The target is a colicin D immunity protein domain-containing protein from an unclassified Bacillus.

Target sequence: MLDKYIKLIESFLKNEIGVAEFEKKYFKTFLNDPDEKELDEESFTILNDLFESVDCYWHECKPGEETDFEISEEQLRVDTQKALQGLYFLKRS

Starting nanobody, numbered sequentially along the chain rather than by an antibody scheme: DVQLVESGGGLVQPGGSLRLSCAASESTYIRYRMAWYRQGPGEQRELVAVILYKGRTDYADSVKGRFTISRDNAKNMVYLLMSNLRPEDTAVYYCNRRGEDPWGQGTQVTVSS

Predicted starting complex, target first:
Amino acid sequence: MLDKYIKLIESFLKNEIGVAEFEKKYFKTFLNDPDEKELDEESFTILNDLFESVDCYWHECKPGEETDFEISEEQLRVDTQKALQGLYFLKRS
Amino acid sequence: DVQLVESGGGLVQPGGSLRLSCAASESTYIRYRMAWYRQGPGEQRELVAVILYKGRTDYADSVKGRFTISRDNAKNMVYLLMSNLRPEDTAVYYCNRRGEDPWGQGTQVTVSS
Repeated sequence: MLDKYIKLIESFLKNEIGVAEFEKKYFKTFLNDPDEKELDEESFTILNDLFESVDCYWHECKPGEETDFEISEEQLRVDTQKALQGLYFLKRS
Repeated sequence: DVQLVESGGGLVQPGGSLRLSCAASESTYIRYRMAWYRQGPGEQRELVAVILYKGRTDYADSVKGRFTISRDNAKNMVYLLMSNLRPEDTAVYYCNRRGEDPWGQGTQVTVSS
């Protein structure tokens, strides 16, 4: 079920929760997902790509100084928006 | 607390190879990106290689083409295959998620001519 991820992502993008709370909740939700094996490949790819972005987030990384393995909050928000649009597309399909 | 155990170090001649292994006491720890660091005599710890859960890798310039980081997610293991070893690769090698506590004891690699 993608709704729990969509709701969490939306709350972050609407600034209802901050990046630290989003990071903690995203790790907990994704790493302990009882429905993981029921996700289709496209949904899993989107969620895992976002997990890797969250895992690479570093609070001291400034915009413009990102690497493949350390990203700023600004870049995390870009990646999160991309993930959300992909999830919306898959849900409507 | 997670416990990290590095192994596979040893004494090797220049040009030789070694394979290091990393195990964590908590299987979910290995789901994160993982890295190898090394610390030579009188030096600070430096990043050597990084691997993401899905297998994307990156390396310090000094080891590109010689070292290969890999992971076995079913066994919750991370590895570092070191080839064409040089005396300057002599160090204690550590695995870690982000270069922060906790650290294991490390495994000594000694390359002597």

All the structures and binding effects here are computed predictions, and none has been measured.

The first mutant changes tyrosine 32 to phenylalanine in CDR1, and the calculation predicts better binding. Both rings lie against the target's Phe27, Leu31, Phe51 and Asp55, so the contacts alone do not explain the gain. The patch is mostly hydrophobic, and it probably prefers a ring with no hydroxyl to strip of water. This mutant becomes the parent.

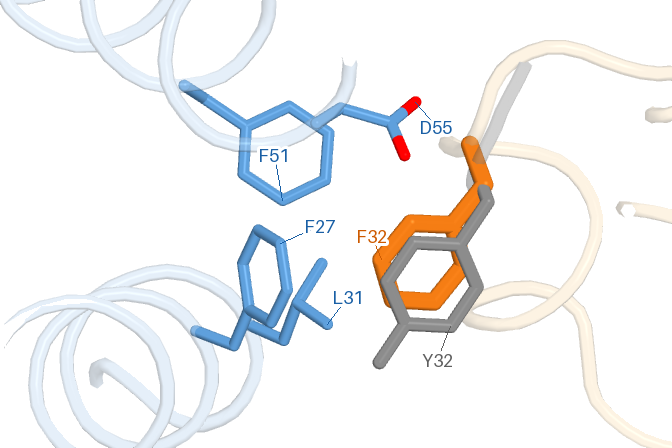
Tyrosine 32 to phenylalanine, with the old side chain in gray, the new one in orange, and the target's Phe27, Leu31, Phe51 and Asp55 in blue. These views use one predicted model apiece and draw its polar contacts as dashes; some don't hold up in repeat predictions, and the text doesn't count them.

Lysine 54 to glutamine, placed in the parent's CDR2, leaves predicted binding about where it was. The lysine forms a salt bridge with the target's Asp49. Glutamine gives that up but keeps the packing and backbone hydrogen bond with the target's Glu52, while the binder's Arg31 picks up the target's Phe51. The salt bridge seems dispensable, but the parent stays as it is.

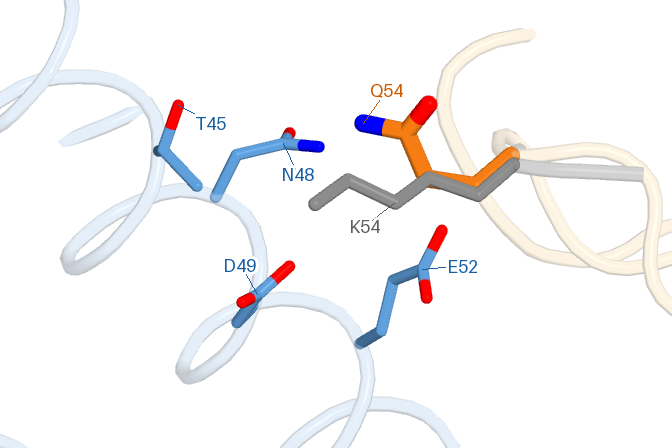
Lysine 54 to glutamine, near the target's Asn48, Asp49 and Glu52.

After arginine 31 to aspartate, phenylalanine 32 to leucine and arginine 56 to lysine, predicted affinity falls steeply. The mutant cannot be placed on the target with confidence. In the parent, Arg31 pairs with the target's Glu36, Arg56 pairs with its Asp68, and Phe32 covers the hydrophobic patch. Reversing a charge near an acid and shrinking that ring could both hurt, but I cannot separate the three effects.

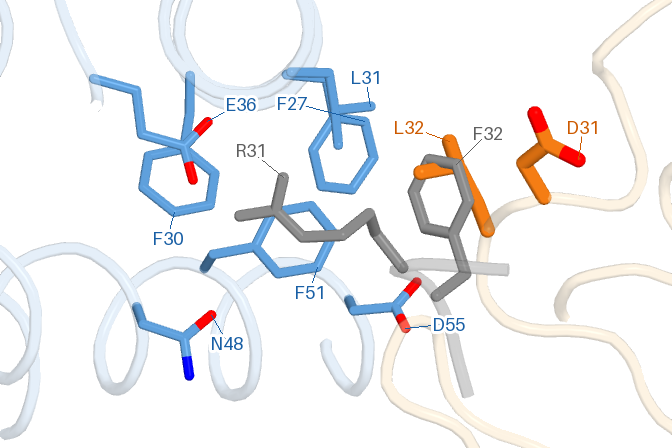
Phenylalanine 32 to leucine and arginine 31 to aspartate, with the target's Phe27, Leu31, Glu36 and Phe51.

For arginine 31 to valine, arginine 33 to asparagine and arginine 98 to leucine, the predicted direction of binding is sharply downward. No reliable complex emerges. In the parent, Arg33 hydrogen bonds to the target's Asp55 and the backbone of its Phe69, and Arg98 in CDR3 holds Asp55 by a salt bridge and a bond to its backbone. Stripping so much positive charge from a binder facing an acidic surface is a plausible cause.

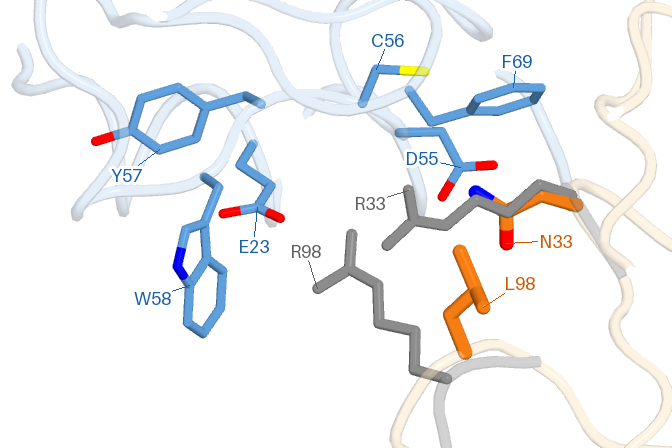
Arginine 98 to leucine and arginine 33 to asparagine, laid onto the parent's pose beside the target's Glu23, Asp55 and Phe69.

With lysine 54 to methionine and aspartate 58 to tryptophan, both in CDR2, the binder is expected to bind more avidly. Methionine loses the salt bridge to the target's Asp49 but packs against its Asn48 and Glu52. Tryptophan offers the target's Phe69 a broad ring in place of a carboxylate, which in the starting design lay uncomfortably near the target's Asp68. The binder's framework Leu47 now reaches Phe69 too, while its Leu52 loses that contact and its Arg31 trades the target's Glu36 for Asn48 and Phe51. Both substitutions pass into the new parent, with the credit undivided for now.

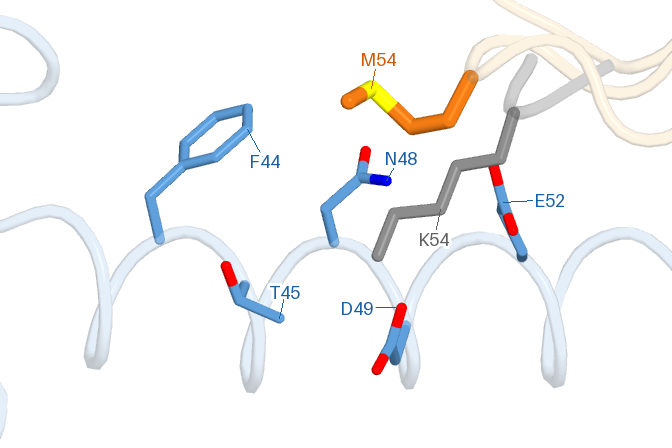
Lysine 54 to methionine, among the target's Asn48, Asp49 and Glu52.

Modelling arginine 98 to aspartate suggests far poorer binding. The arginine's bonds to the target's Asp55 give way to a complex too uncertain to read. An acid here would face Asp55 and the nearby Glu23 of the target, so repulsion is a likely contributor.

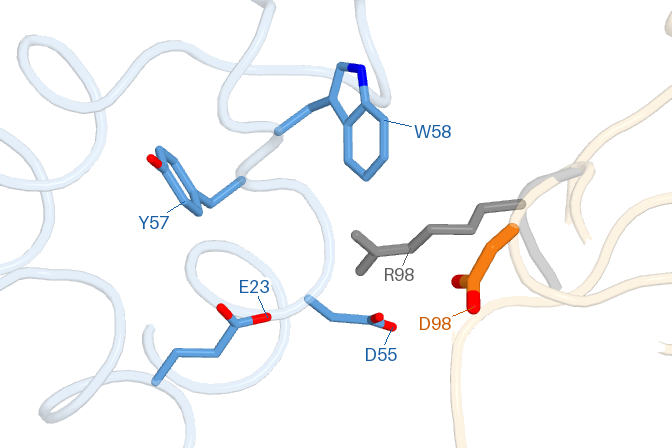
Arginine 98 to aspartate, laid onto the parent's pose near the target's Glu23, Asp55, Tyr57 and Trp58.

Arginine 98 to phenylalanine, in the same parent, shifts predicted binding very unfavorably. Again there is no trustworthy placement. A ring might seem to suit the target's neighboring Tyr57 and Trp58, but its side chain can supply neither the charge nor the hydrogen bonds that arginine offers Asp55. Since a neutral residue also fails, repulsion cannot be the whole story at this position.

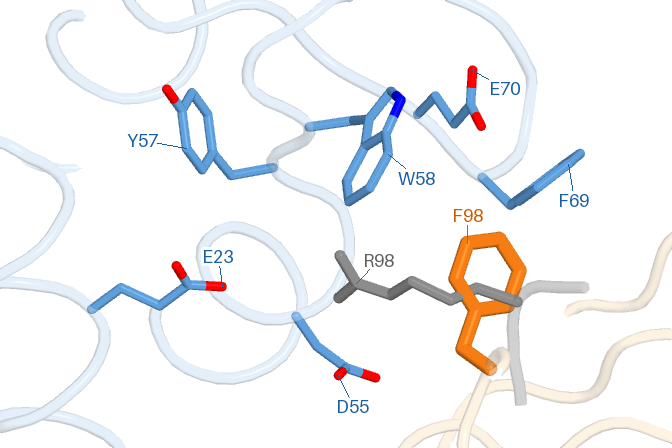
Arginine 98 to phenylalanine, with the target's Asp55, Tyr57 and Trp58.

Following arginine 31 to aspartate and leucine 52 to isoleucine, computed affinity decreases relative to the parent. The arginine lies along the target's Phe30, Leu31 and Phe51 and hydrogen bonds to its Asn48, whereas aspartate only grazes its Phe27. Isoleucine keeps the target's Glu52 but loses its Cys56. The whole binder shifts, and although its Arg33 gains contacts around Cys56, its Phe32 comes away from most of the hydrophobic patch. That loss may explain the decline, whichever substitution causes it.

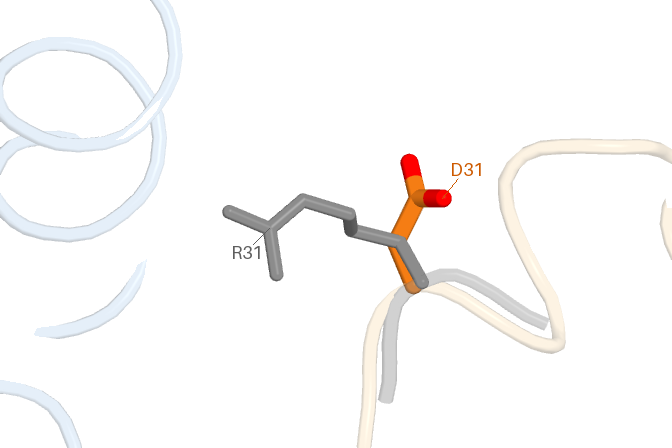
Arginine 31 to aspartate, with the parent laid onto the mutant's pose and no target residue near enough to draw.

With phenylalanine 32 to arginine, arginine 33 to lysine and arginine 98 to methionine, predicted binding heads steeply down. No dependable model of the complex results. The mutant puts a charge where a ring met the hydrophobic patch, and it alters both arginines that hydrogen bond to the target's Asp55. Any of these could be costly.

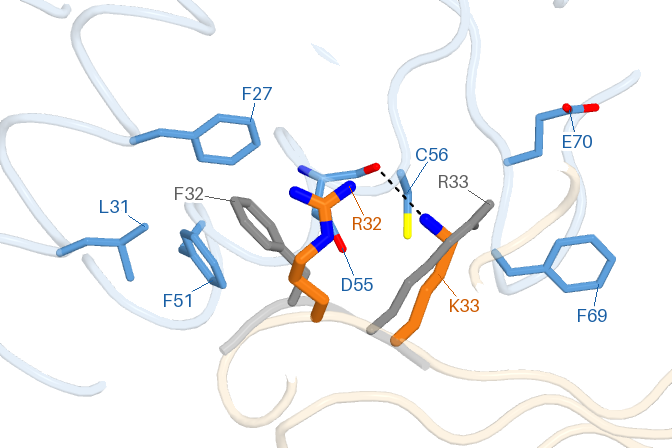
Arginine 33 to lysine and phenylalanine 32 to arginine, with the target's Phe27, Leu31, Phe51, Asp55 and Phe69.

With methionine 54 to glutamine, the prediction is that the binder may well hold the target more tightly. The amide adds hydrogen bonds to the target's Asp49 and Glu52, which methionine cannot offer, and the binder's Leu52 regains the target's Phe69. A neutral donor appears to suit this acidic spot, though it was no better than lysine earlier. This mutant differs from that earlier glutamine mutant only in the binder's Trp58, which suggests that the tryptophan helps in its own right. It becomes the parent.

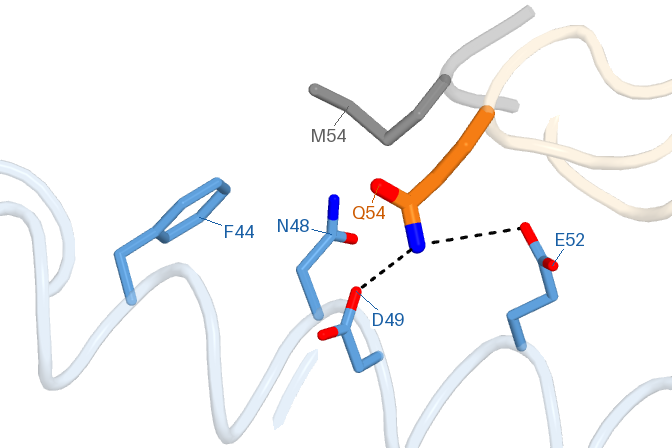
Methionine 54 to glutamine, beside the target's Asn48, Asp49 and Glu52.

Leucine 52 to isoleucine, arginine 97 to tyrosine and arginine 98 to lysine are together predicted to give much weaker binding. In this parent, Arg98 only rests against the target's Trp58, and lysine actually adds a salt bridge to the target's Glu23 and bonds to its backbone. But tyrosine gives up the salt bridge from Arg97 to the target's Asp55, isoleucine loses the target's Phe69, and the binder's Phe32 and Arg33 stop packing against Asp55. I suspect the loosened grip on that aspartate outweighs the new contacts.

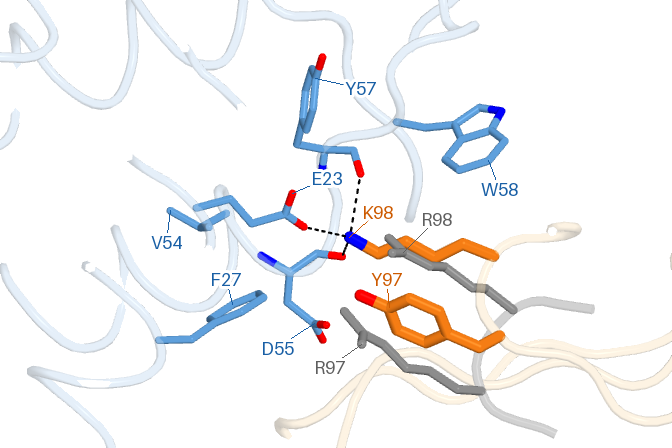
Arginine 98 to lysine and arginine 97 to tyrosine, with the target's Glu23, Asp55, Tyr57 and Trp58.

Arginine 33 to glutamine, tyrosine 53 to tryptophan and tryptophan 58 to isoleucine, placed together in the parent, shift predicted binding very favorably. The tyrosine in CDR2 scarcely reaches the target's Glu52, whereas tryptophan spreads over its Phe30, Leu31, Phe51 and Glu52 and hydrogen bonds to its Asn48. Glutamine preserves the arginine's hydrogen bonds to the target's Asp55 and Phe69, and isoleucine packs against both Asp68 and Phe69. The binder's Arg98 also bonds to the target backbone at Asp55 and Tyr57. Fuller coverage of the hydrophobic patch is the most tempting explanation, but no mutant isolates it. All three substitutions are carried forward.

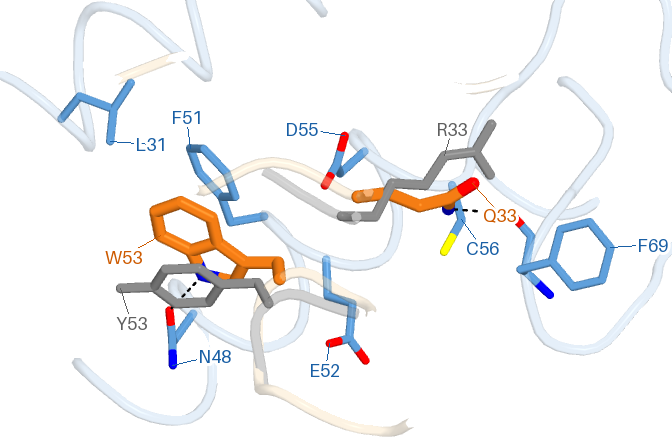
Tyrosine 53 to tryptophan and arginine 33 to glutamine, with the target's Leu31, Asn48, Phe51, Glu52, Asp55 and Phe69.

After leucine 52 to tyrosine, modelled affinity drops far below the parent's. Leucine fits between the target's Glu52 and Phe69, and with tyrosine the binder finds no convincing position. The space is probably too tight for a long, rigid ring.

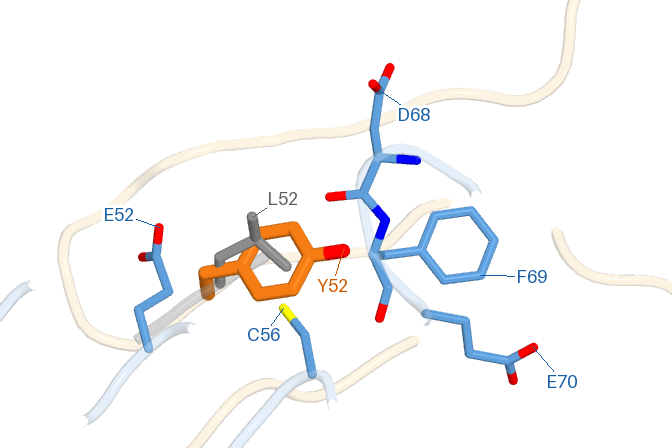
Leucine 52 to tyrosine, laid onto the parent's pose among the target's Glu52, Cys56 and Phe69.

For arginine 31 to leucine, isoleucine 58 to phenylalanine and glutamate 100 to lysine, the predicted trend in binding is downward. Position 31, already marginal in this parent, makes no lasting contact. Phenylalanine meets the same target residues as isoleucine, and the lysine in CDR3 leaves the target's Trp58 to pair with its Glu60. Meanwhile the binder's Phe32, Leu52 and Trp53 lose their respective contacts with the target's Asp55, Phe69 and Asn48. A peripheral salt bridge apparently does not make up for a disturbed center.

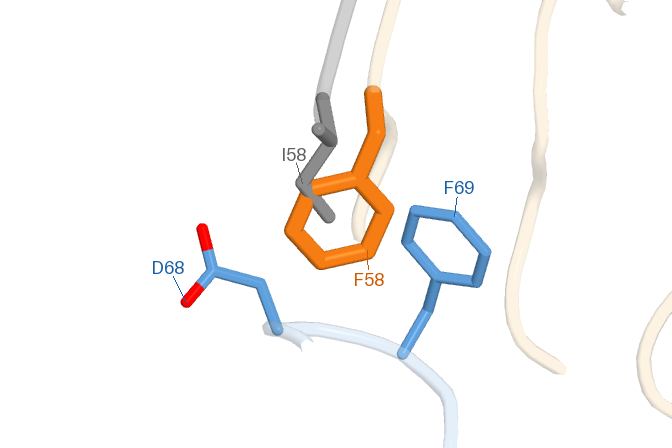
Isoleucine 58 to phenylalanine, against the target's Asp68 and Phe69.

With glutamate 100 to arginine, the binder is predicted to bind much as before. Both side chains lie against the target's Trp58, so that contact seems indifferent to the sign of the charge. The parent keeps its glutamate.

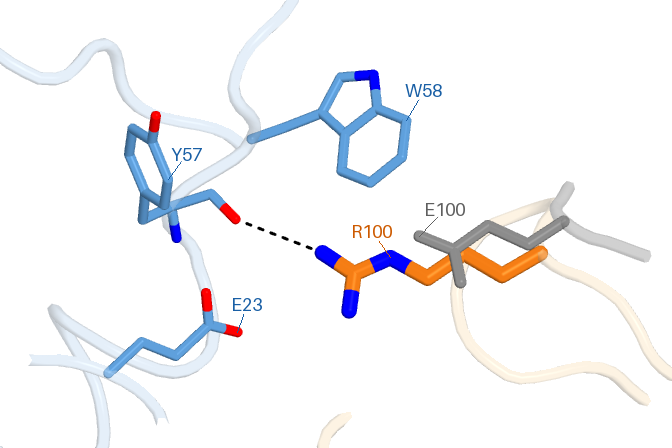
Glutamate 100 to arginine, near the target's Glu23, Tyr57 and Trp58.

The calculation for phenylalanine 32 to leucine with arginine 98 to tyrosine predicts far poorer binding. The complex can no longer be modelled with confidence. Leucine offers the hydrophobic patch less surface, and tyrosine is unlikely to reproduce the arginine's bonds to the target backbone at Asp55 and Tyr57. The earlier result with a ring at position 98 points to the tyrosine, without clearing the leucine.

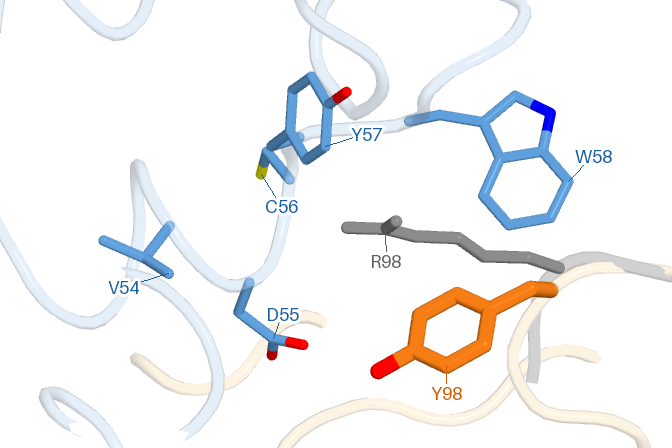
Arginine 98 to tyrosine, laid onto the parent's pose beside the target's Asp55, Tyr57 and Trp58.

Leucine 52 to tryptophan and glutamate 100 to glutamine, introduced into the parent, shift predicted binding strongly for the worse. Tryptophan touches the target's Cys56 instead of its Phe69, and glutamine only brushes the target's Trp58. The binder's Gln33 loses its bond to Phe69, and its Trp53 loses the target's Leu31 and Asn48, although its Arg31 recovers some contacts. Since position 100 tolerates arginine and position 52 does not tolerate tyrosine, bulk at 52 is the likelier cause.

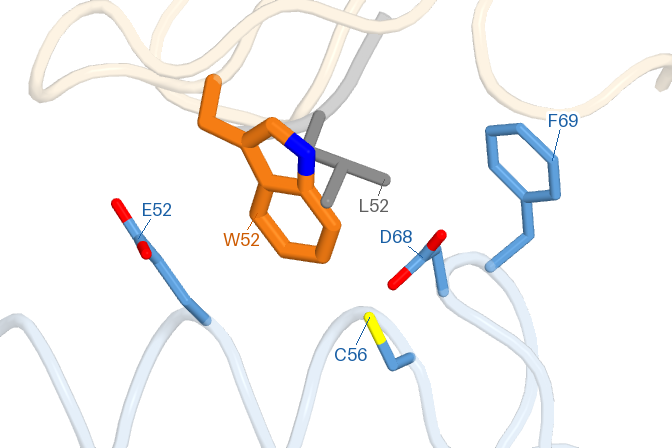
Leucine 52 to tryptophan, with the target's Glu52, Cys56, Asp68 and Phe69.

The best design overall therefore carries tyrosine 32 to phenylalanine, arginine 33 to glutamine, tyrosine 53 to tryptophan, lysine 54 to glutamine and aspartate 58 to isoleucine. It is predicted to bind far better than the starting nanobody, through a confidently modelled interface.

Its sequence: DVQLVESGGGLVQPGGSLRLSCAASESTYIRFQMAWYRQGPGEQRELVAVILWQGRTIYADSVKGRFTISRDNAKNMVYLLMSNLRPEDTAVYYCNRRGEDPWGQGTQVTVSS

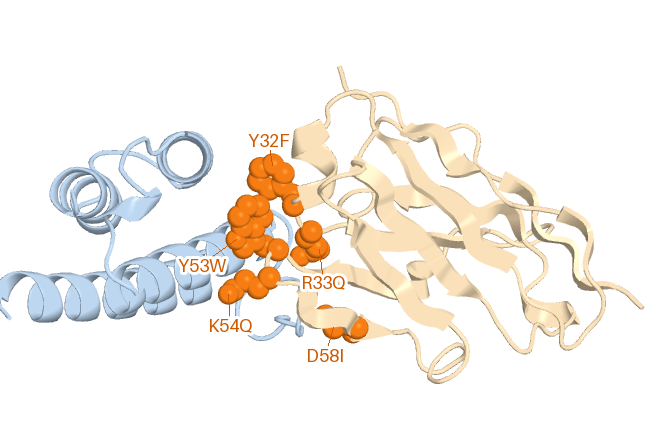
The whole final complex, with the target in pale blue, the binder in pale orange, and the side chains that differ from the start as orange spheres.

The predictions favor a binder that covers the target's helical patch of Phe27, Phe30, Leu31 and Phe51 with aromatic rings, here Phe32 and Trp53. They also favor a firm polar grip around the target's Asp55, with a salt bridge from Arg97, hydrogen bonds from Arg98 to the target backbone, and a hydrogen-bonding residue such as glutamine at 33. The target's Phe69 is best met by hydrophobic side chains, here Leu47, Val50, Leu52 and Ile58, with Arg56 pairing with the neighboring Asp68. Glutamine at 54 suits the target's Asn48, Asp49 and Glu52, while position 100 accepts either charge.

They argue against replacing Arg98, putting a large ring at 52, or placing an acid at 58 beside the target's Asp68. Aspartate at 31, isoleucine at 52, leucine or arginine at 32 and the loss of Arg97 also appear only in poorer mutants, though always alongside other substitutions. New salt bridges at the rim do not seem worth any loosening of the contacts with the hydrophobic patch, Asp55 or Phe69.